Nanobody variants against a Streptosporangiaceae anti-sigma factor antagonist

Target, an anti-sigma factor antagonist from Streptosporangiaceae: MTTPLEISVSEHKTVTVITLAGELDIATGDMVRSVVKELVGEGRTRVVIDASPLRFCDASGLEALLDSRAYILSVGGSLRLAGVHGVLALVLDVTGLRDLFVINKTPAESVTALSVTRQLSVV

Starting nanobody, numbered sequentially along the chain: EVQLVESGGGVVQPGRSLRLSCAASGFRISFYGMHWVRQAPGKGLEWIGNIFSRRYIKYNPSLKSLVTISRDDSTNTLYLQMNSLRAEDTAIYYCARGHYTARSNRFDETLSSWGKGTLVTVSS

The predicted pose of the binder on its target:
């Protein structure tokens, strides 16, 4: 089986950026859940998901992002989405689930926002 | 395992109202487009409407005044309220989950999981 999703993790002081390149579906969504679980276990709970190189997303993929959001929030962390101008924007617009996420245009904007925030962000 | 079970069908007199239920298991209905579709005897499938999020409800324009779709996320149940029923509303009513995909600028949805249906007969 090919792995059609590449997940890159980069650190920016207390903020972790996860970049999703390729296809987010049922199988690769489990990969995202696992990465988030590992980060939280290491105490890295200020997370940005950069979806700018995402080329495909289905319902299962969106569910993985929602599960990851819920998990991060449950431990008092913060999640932001960035690069929501391609397929993820389309999914969020059609499903009406955009309101559940805090969204910035670029990952750099999300990193800046989380770097100055000391209080838990819940939206 | 994804399962959808419709209930509430039966024989009703013209002019009456009926509420159908669709109990879902194996997934959260709040994360998917949920649809009602009916098939009258000898006819093709007729889409009634769908609900995505709590604010994204769409109806077949020809049925809009007769039906209301709602859901209860705490019981994972989809509902169809039908009013002022007529003989032409006699049909098997199905609920279905929309699986959706997005690639490039294209959003596609297919009704990939269906219930067995519940029969509504509108008769004097």
């Amino acid at each position: 089986m090919t792995t059609p999703l590449e997940i890159s993790v980069s650190e920016h002081k207390t903020v972790t950026v996860i970049t999703l390149a390729g296809e987010l579906d049922i199988a690769t969504g489990d990969m995202v859940r696992s990465v988030v679980k590992e980060l939280v276990g290491e105490g890295r709970t200020r997370v940005v998901i950069d979806a700018s190189p995402l080329r495909f997303c289905d319902a299962s993929g969106l569910e993985a992002l929602l599960d990851s959001r819920a998990y991060i929030l449950s431990v008092g962390g913060s999640l932001r989405l960035a690069g929501v101008h391609g397929v993820l924007a389309l999914v969020l617009d059609v499903t009406g689930l955009r309101d559940l996420f805090v969204i910035n245009k670029t990952p750099a904007e999300s990193v800046t926002a989380l770097s100055v925030t000391r209080q838990l962000s819940v939206v | 395992e994804v399962q959808l079970v419709e209930s509430g069908g039966g024989v009703v007199q013209p002019g009456r109202s009926l509420r159908l239920s669709c109990a879902a298991s194996g997934f959260r209905i709040s994360f998917y487009g949920m649809h009602w579709v009916r098939q009258a005897p000898g006819k093709g499938l007729e889409w009634i409407g769908n609900i995505f999020s709590r604010r994204y409800i769409k109806y077949n324009p020809s049925l809009k005044s007769l039906v209301t779709i709602s859901r209860d996320d705490s019981t994972n149940t989809l509902y169809l309220q039908m009013n002022s029923l007529r003989a032409e509303d006699t049909a098997i009513y199905y609920c279905a989950r929309g699986h959706y995909t997005a690639r490039s600028n294209r959003f596609d949805e297919t009704l990939s999981s269906w219930g067995k249906g519940t029969l509504v007969t509108v008769s004097s």

All structures and binding effects were predicted from modelled interfaces, and none was measured.

1. R103D+F107R changed two CDR3 residues of the starting design. R103 had formed a salt bridge with target E23 and rested against target F56, while F107 had covered target L90 and V94. By prediction, this variant should bind the target far less tightly than the start, which remained the running best. It could not be placed reliably on the target, so its contacts were unknown. An aspartate near E23 would replace attraction with repulsion, and an arginine at 107 would bring charge onto a hydrophobic patch. Either mutation could have caused the loss.

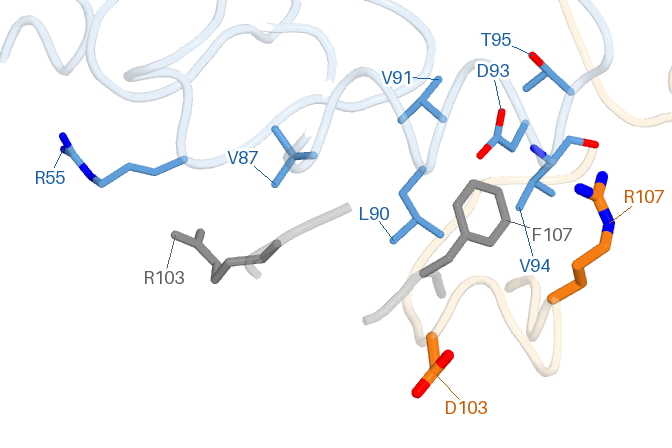
R103D+F107R overlaid on the earlier pose, with old side chains in gray, new ones in orange and target residues, including R55, L90, V91 and V94, in blue. Each close-up shows one of several predicted models, with close polar atoms joined by dashes; the description keeps to bonds found in a majority of the models.

2. F52I replaced a CDR2 phenylalanine that had leaned on target T95. Predicted binding after F52I was essentially unchanged, and the mutation was not kept. I52 touched both V94 and T95 of the target. Elsewhere, binder H99 gained a hydrogen bond to target D58, and binder Y56 lost contact with target G96. A branched aliphatic side chain apparently served about as well here as an aromatic ring.

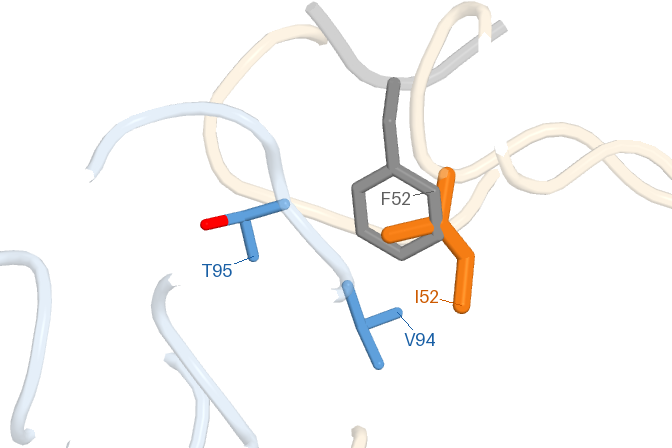
F52I beside target V94 and T95.

3. F31Y+F107S altered CDR1 and CDR3 together. F31 had lain against target E63 and L66, and F107 against target L90 and V94. Computed affinity for the target was sharply reduced, so the start remained the running best. No dependable bound arrangement emerged. A small, polar serine would leave L90 and V94 largely uncovered, which was a plausible cause, although the added hydroxyl at 31 could not be excluded.

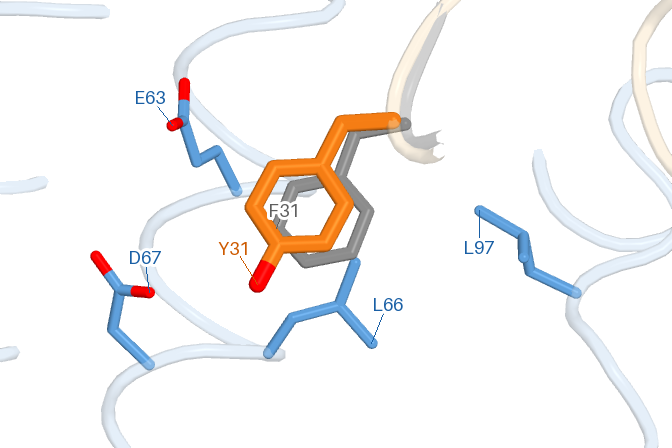
F31Y overlaid on the earlier pose, near target E63, L66, D67 and L97.

4. S53D+T101Y changed a CDR2 serine that had sat against target G96 and a CDR3 threonine that had touched target F56 and D58. The modelled effect was strongly unfavorable for binding, and neither mutation was carried forward. The variant's position on the target was too uncertain to assign contacts. Aspartate may have been costly to bury against a glycine with no compensating charge, or the rigid tyrosine ring may have crowded F56 and D58. The two effects were not separated.

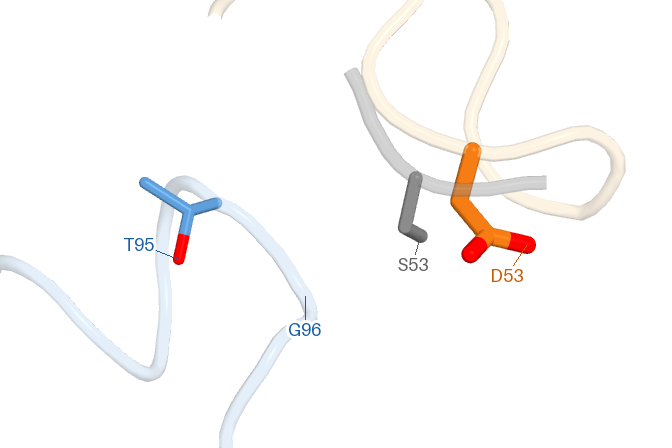
S53D overlaid on the earlier pose, next to target T95 and G96.

5. F31W enlarged the CDR1 aromatic residue that had contacted target E63 and L66. The variant was expected to show stronger binding than the running best, and took its place. W31 kept both contacts and also reached target L97. The larger indole probably bridged the two leucines, burying hydrophobic surface that phenylalanine had not covered.

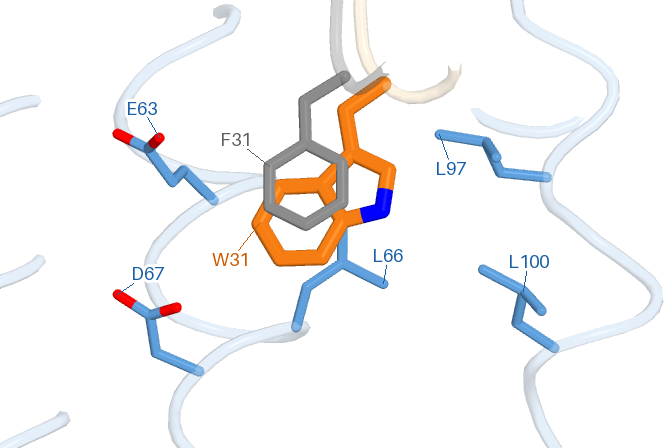
F31W among target E63, L66, D67, L97 and L100.

6. T101R+F107L was made in CDR3 of the design carrying W31. T101 had touched target F56 and D58, and F107 had touched target L90 and V94. Per the model, binding moved upward relative to the running best, and both mutations were carried forward. R101 retained the threonine's partners, while L107 added target V91 to L90 and V94. Binder Y32 gained packing against target E63. Binder Y56 traded a hydrogen bond with the backbone of target D93 for one with its side chain, and lost contact with target G96. Leucine may have fitted the helix surface better than a flat ring did. Arginine may have suited the acidic surroundings of D58, though no salt bridge was modelled. Neither mutation could be credited alone.

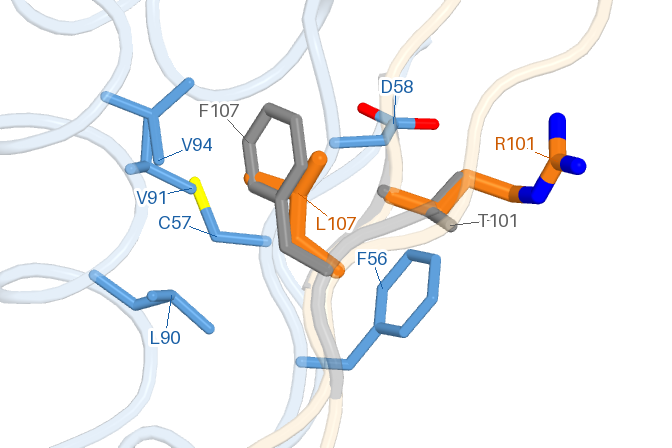
T101R+F107L with target F56, C57, D58, L90, V91 and V94.

7. Y56N shortened a CDR2 residue of the binder that had hydrogen-bonded to target D93 and lain across D93 and V94. According to the prediction, this variant should bind the target more tightly than the running best, and N56 was kept alongside W31, R101 and L107. In place of the tyrosine's contacts, asparagine made a hydrogen bond to the backbone of target V94. A compact polar group may have matched this part of the helix at less cost than a bulky ring, even though it gave up some packing.

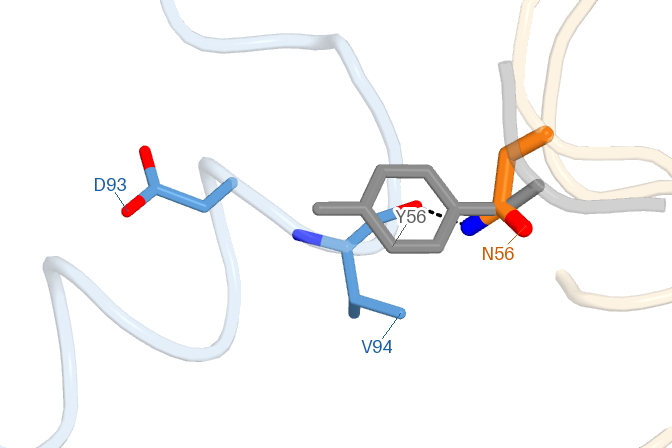
Y56N beside target D93 and V94.

8. Y100K+L107F put a lysine in CDR3 and restored the original phenylalanine at 107. Y100 had contacted target D58, A59, L62, V91 and T95, with a main-chain hydrogen bond to A59, and L107 had covered target L90, V91 and V94. Predicted binding after the pair was greatly reduced, and the running best stood. The model gave no trustworthy complex. Because F107 had been compatible with binding in earlier models, Y100K was the likelier cause, though it was not tested alone. Lysine would remove a broad aromatic surface and put a charge beside nonpolar L62 and V91.

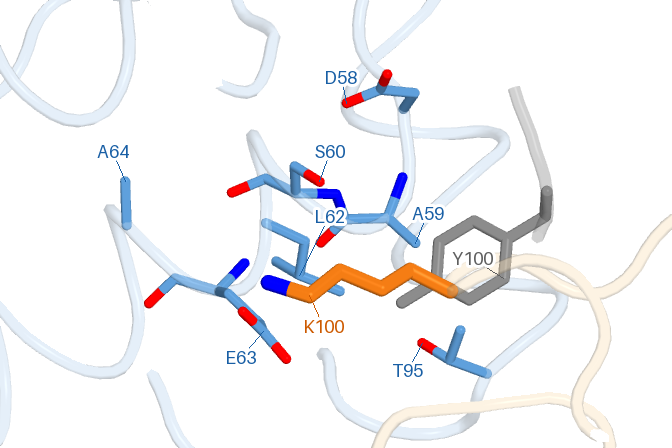
Y100K overlaid on the earlier pose, with target residues including D58, A59, L62, E63 and T95.

9. Y32N replaced a CDR1 tyrosine that had rested on target A59 and E63 and hydrogen-bonded to E63. Computed affinity for the target was reduced, so Y32 was retained. N32 only grazed A59. Two CDR3 contacts also disappeared, those of binder H99 with target A59 and binder Y100 with target L62. Asparagine was probably too short to reach E63, and the tyrosine ring may also have helped hold CDR3 in position.

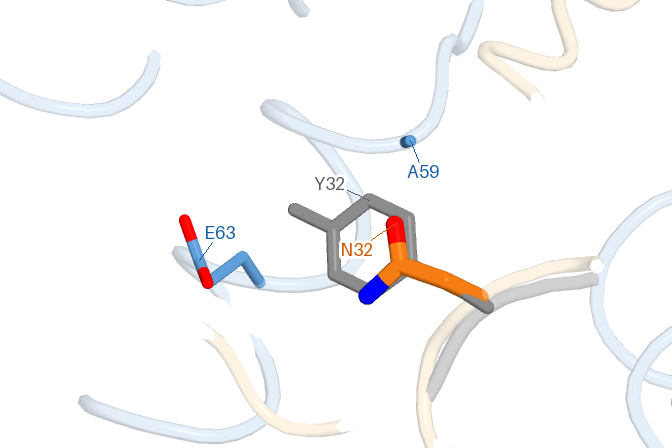
Y32N next to target A59 and E63.

10. W31R put a positive charge where tryptophan had spanned target E63, L66 and L97. The modelled effect was unfavorable for binding, and W31 stayed. R31 formed a salt bridge with E63 and still touched both leucines, so the contacts alone did not explain the decline. A slender, flexible arginine probably covered the leucines less well than the indole, and the new ion pair seemingly did not make up the difference.

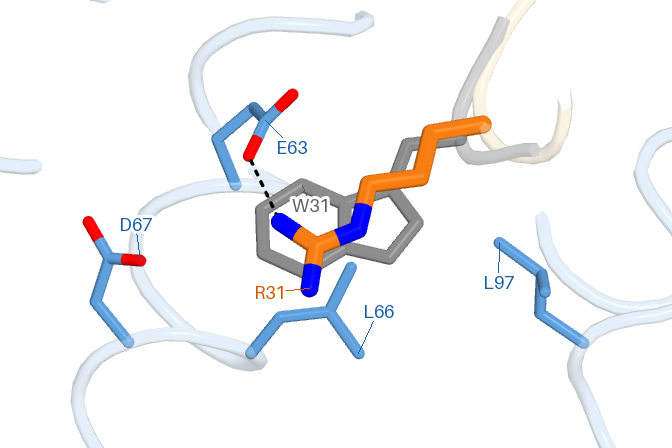
W31R with target E63, L66, D67 and L97.

11. W31F+R101S reduced the size of two side chains. W31 had contacted target E63, L66 and L97, and R101 had lain along target F56 and D58. The variant was expected to show weaker binding than the running best and was set aside. F31 kept E63 and L66 but no longer reached L97, while S101 still touched F56 and D58. The loss of L97 mirrored variant 5 and probably accounted for at least part of the decline. The contribution of serine remained unresolved.

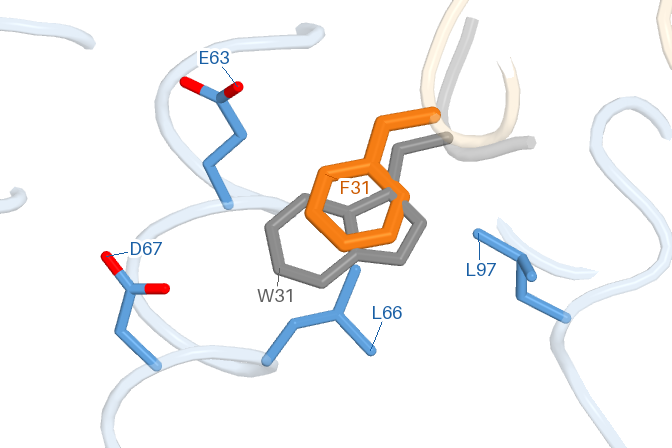
W31F with target E63, L66, D67 and L97.

12. A102F enlarged a CDR3 alanine that had nestled against target V87 and L90 while its backbone hydrogen-bonded to that of target C57. Per the model, binding moved steeply downward relative to the running best, and A102 was retained. No reliable binding geometry was found. The space between the target's strand and helix probably had room for a methyl group but not a phenyl ring, which would push CDR3 away from its backbone pairing with C57.

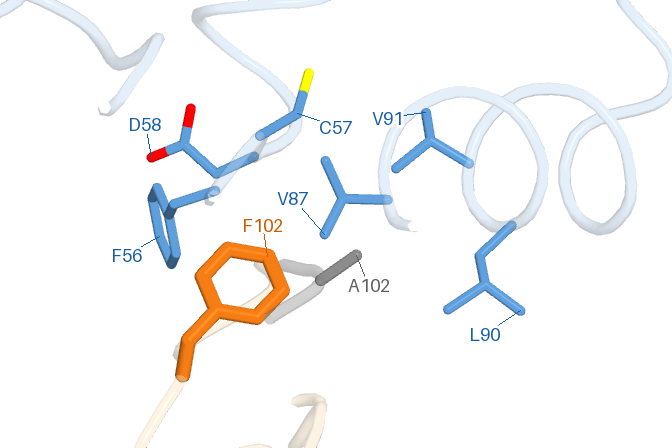
A102F overlaid on the earlier pose, among target F56, C57, D58, V87, L90 and V91.

13. S30F+W31V changed adjacent CDR1 residues. S30 had only brushed target T95 and L97, whereas W31 had covered target E63, L66 and L97. By prediction, this variant should bind about as well as the running best, which was left in place. F30 now rested on L97 and V31 on L66. Binder R28 gained salt bridges with target E63 and D67, while binder Y100 lost contact with target L62. The two new side chains seemed to share the tryptophan's hydrophobic role, and the R28 ion pairs may have helped offset what was lost.

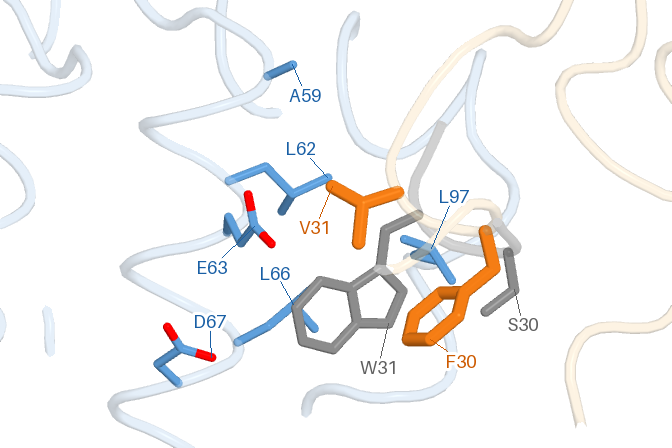
S30F+W31V with target A59, L62, E63, L66, D67 and L97.

14. W31I+F52H replaced the CDR1 tryptophan on target E63, L66 and L97 and the CDR2 phenylalanine on target V94 and T95. Predicted binding after these mutations was reduced, and neither was kept. I31 touched E63 and L66 but not L97, and H52 touched only V94. Binder R28 again paired with target E63 and D67. Packing was lost between binder Y32 and target E63, binder Y100 and target L62, and binder L107 and target V91. Unlike in variant 13, there was no phenylalanine at 30 to cover L97, which may have mattered, though the more polar histidine could also have contributed.

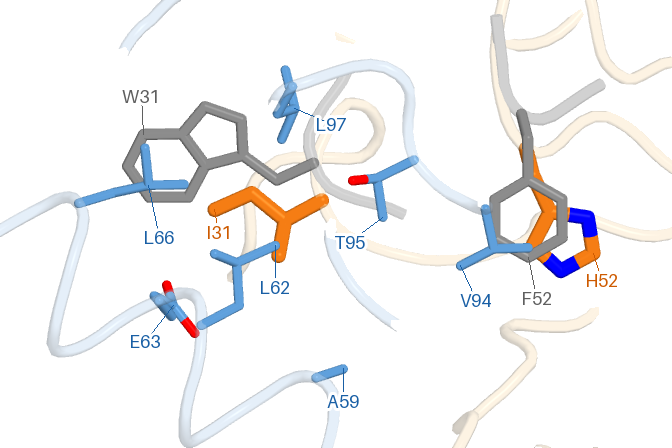
W31I+F52H with target residues including E63, L66, V94, T95 and L97.

15. W31N placed a small amide where the indole had met target E63, L66 and L97. Computed affinity for the target was reduced, and the running best was unchanged. N31 made only glancing contact with target E63, L66, T95 and L97. It was probably both too short and too polar to cover the leucines.

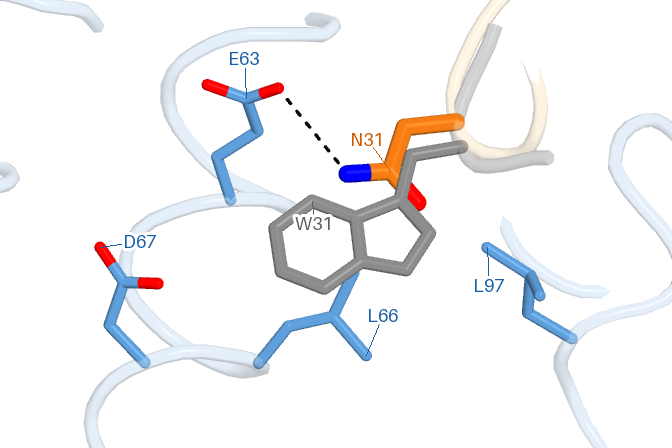
W31N with target E63, L66, D67 and L97.

The best design overall was variant 7, which carried F31W+Y56N+T101R+F107L. It was predicted to bind far better than the start, and its interface was modelled with confidence.

Final nanobody: EVQLVESGGGVVQPGRSLRLSCAASGFRISWYGMHWVRQAPGKGLEWIGNIFSRRNIKYNPSLKSLVTISRDDSTNTLYLQMNSLRAEDTAIYYCARGHYRARSNRLDETLSSWGKGTLVTVSS

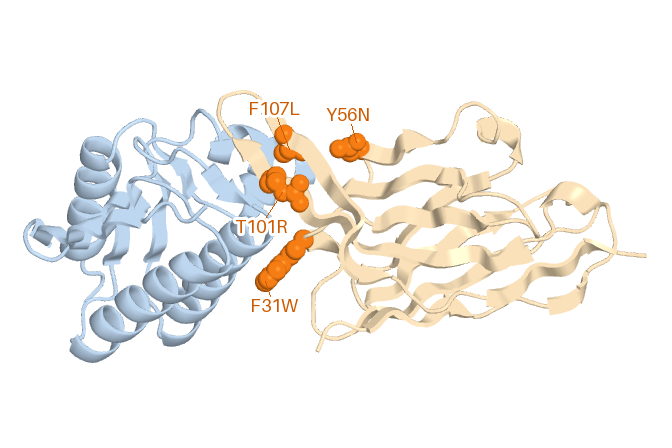
The whole final complex, with the target in pale blue, the binder in pale orange and the side chains that differ from the start as orange spheres.

The predictions favored a binder whose CDR3 paired with the target's backbone and filled the hydrophobic surface beside it. Binder Y100 and A102 made main-chain hydrogen bonds to target A59 and C57, respectively. Position 100 appeared to need a large aromatic side chain reaching target L62, V91 and T95, and position 102 a very small one against target V87 and L90. A hydrophobic residue at 107, leucine in the best design, covered target L90, V91 and V94. Around these, binder H99 hydrogen-bonded to target D58, binder R101 lay along target F56 and D58, and binder R103 paired with target E23. Support for the choices at 100, 101, 103 and 107 came only from paired mutations, and H99 was never varied.

In CDR1, the predictions favored broad hydrophobic cover of target L66 and L97, supplied by W31 or about equally by F30 with V31, and a tyrosine at 32 to reach target E63. In CDR2, they accepted phenylalanine or isoleucine at 52 and preferred asparagine to tyrosine at 56, where it bonded to the backbone of target V94. They disfavored bulk at 102, a short amide at 32, and arginine or asparagine at 31, even when arginine added a salt bridge. With less certainty about the individual mutations, they also argued against lysine at 100, tyrosine at 101, aspartate at 53 or 103, and charged or small polar residues at 107.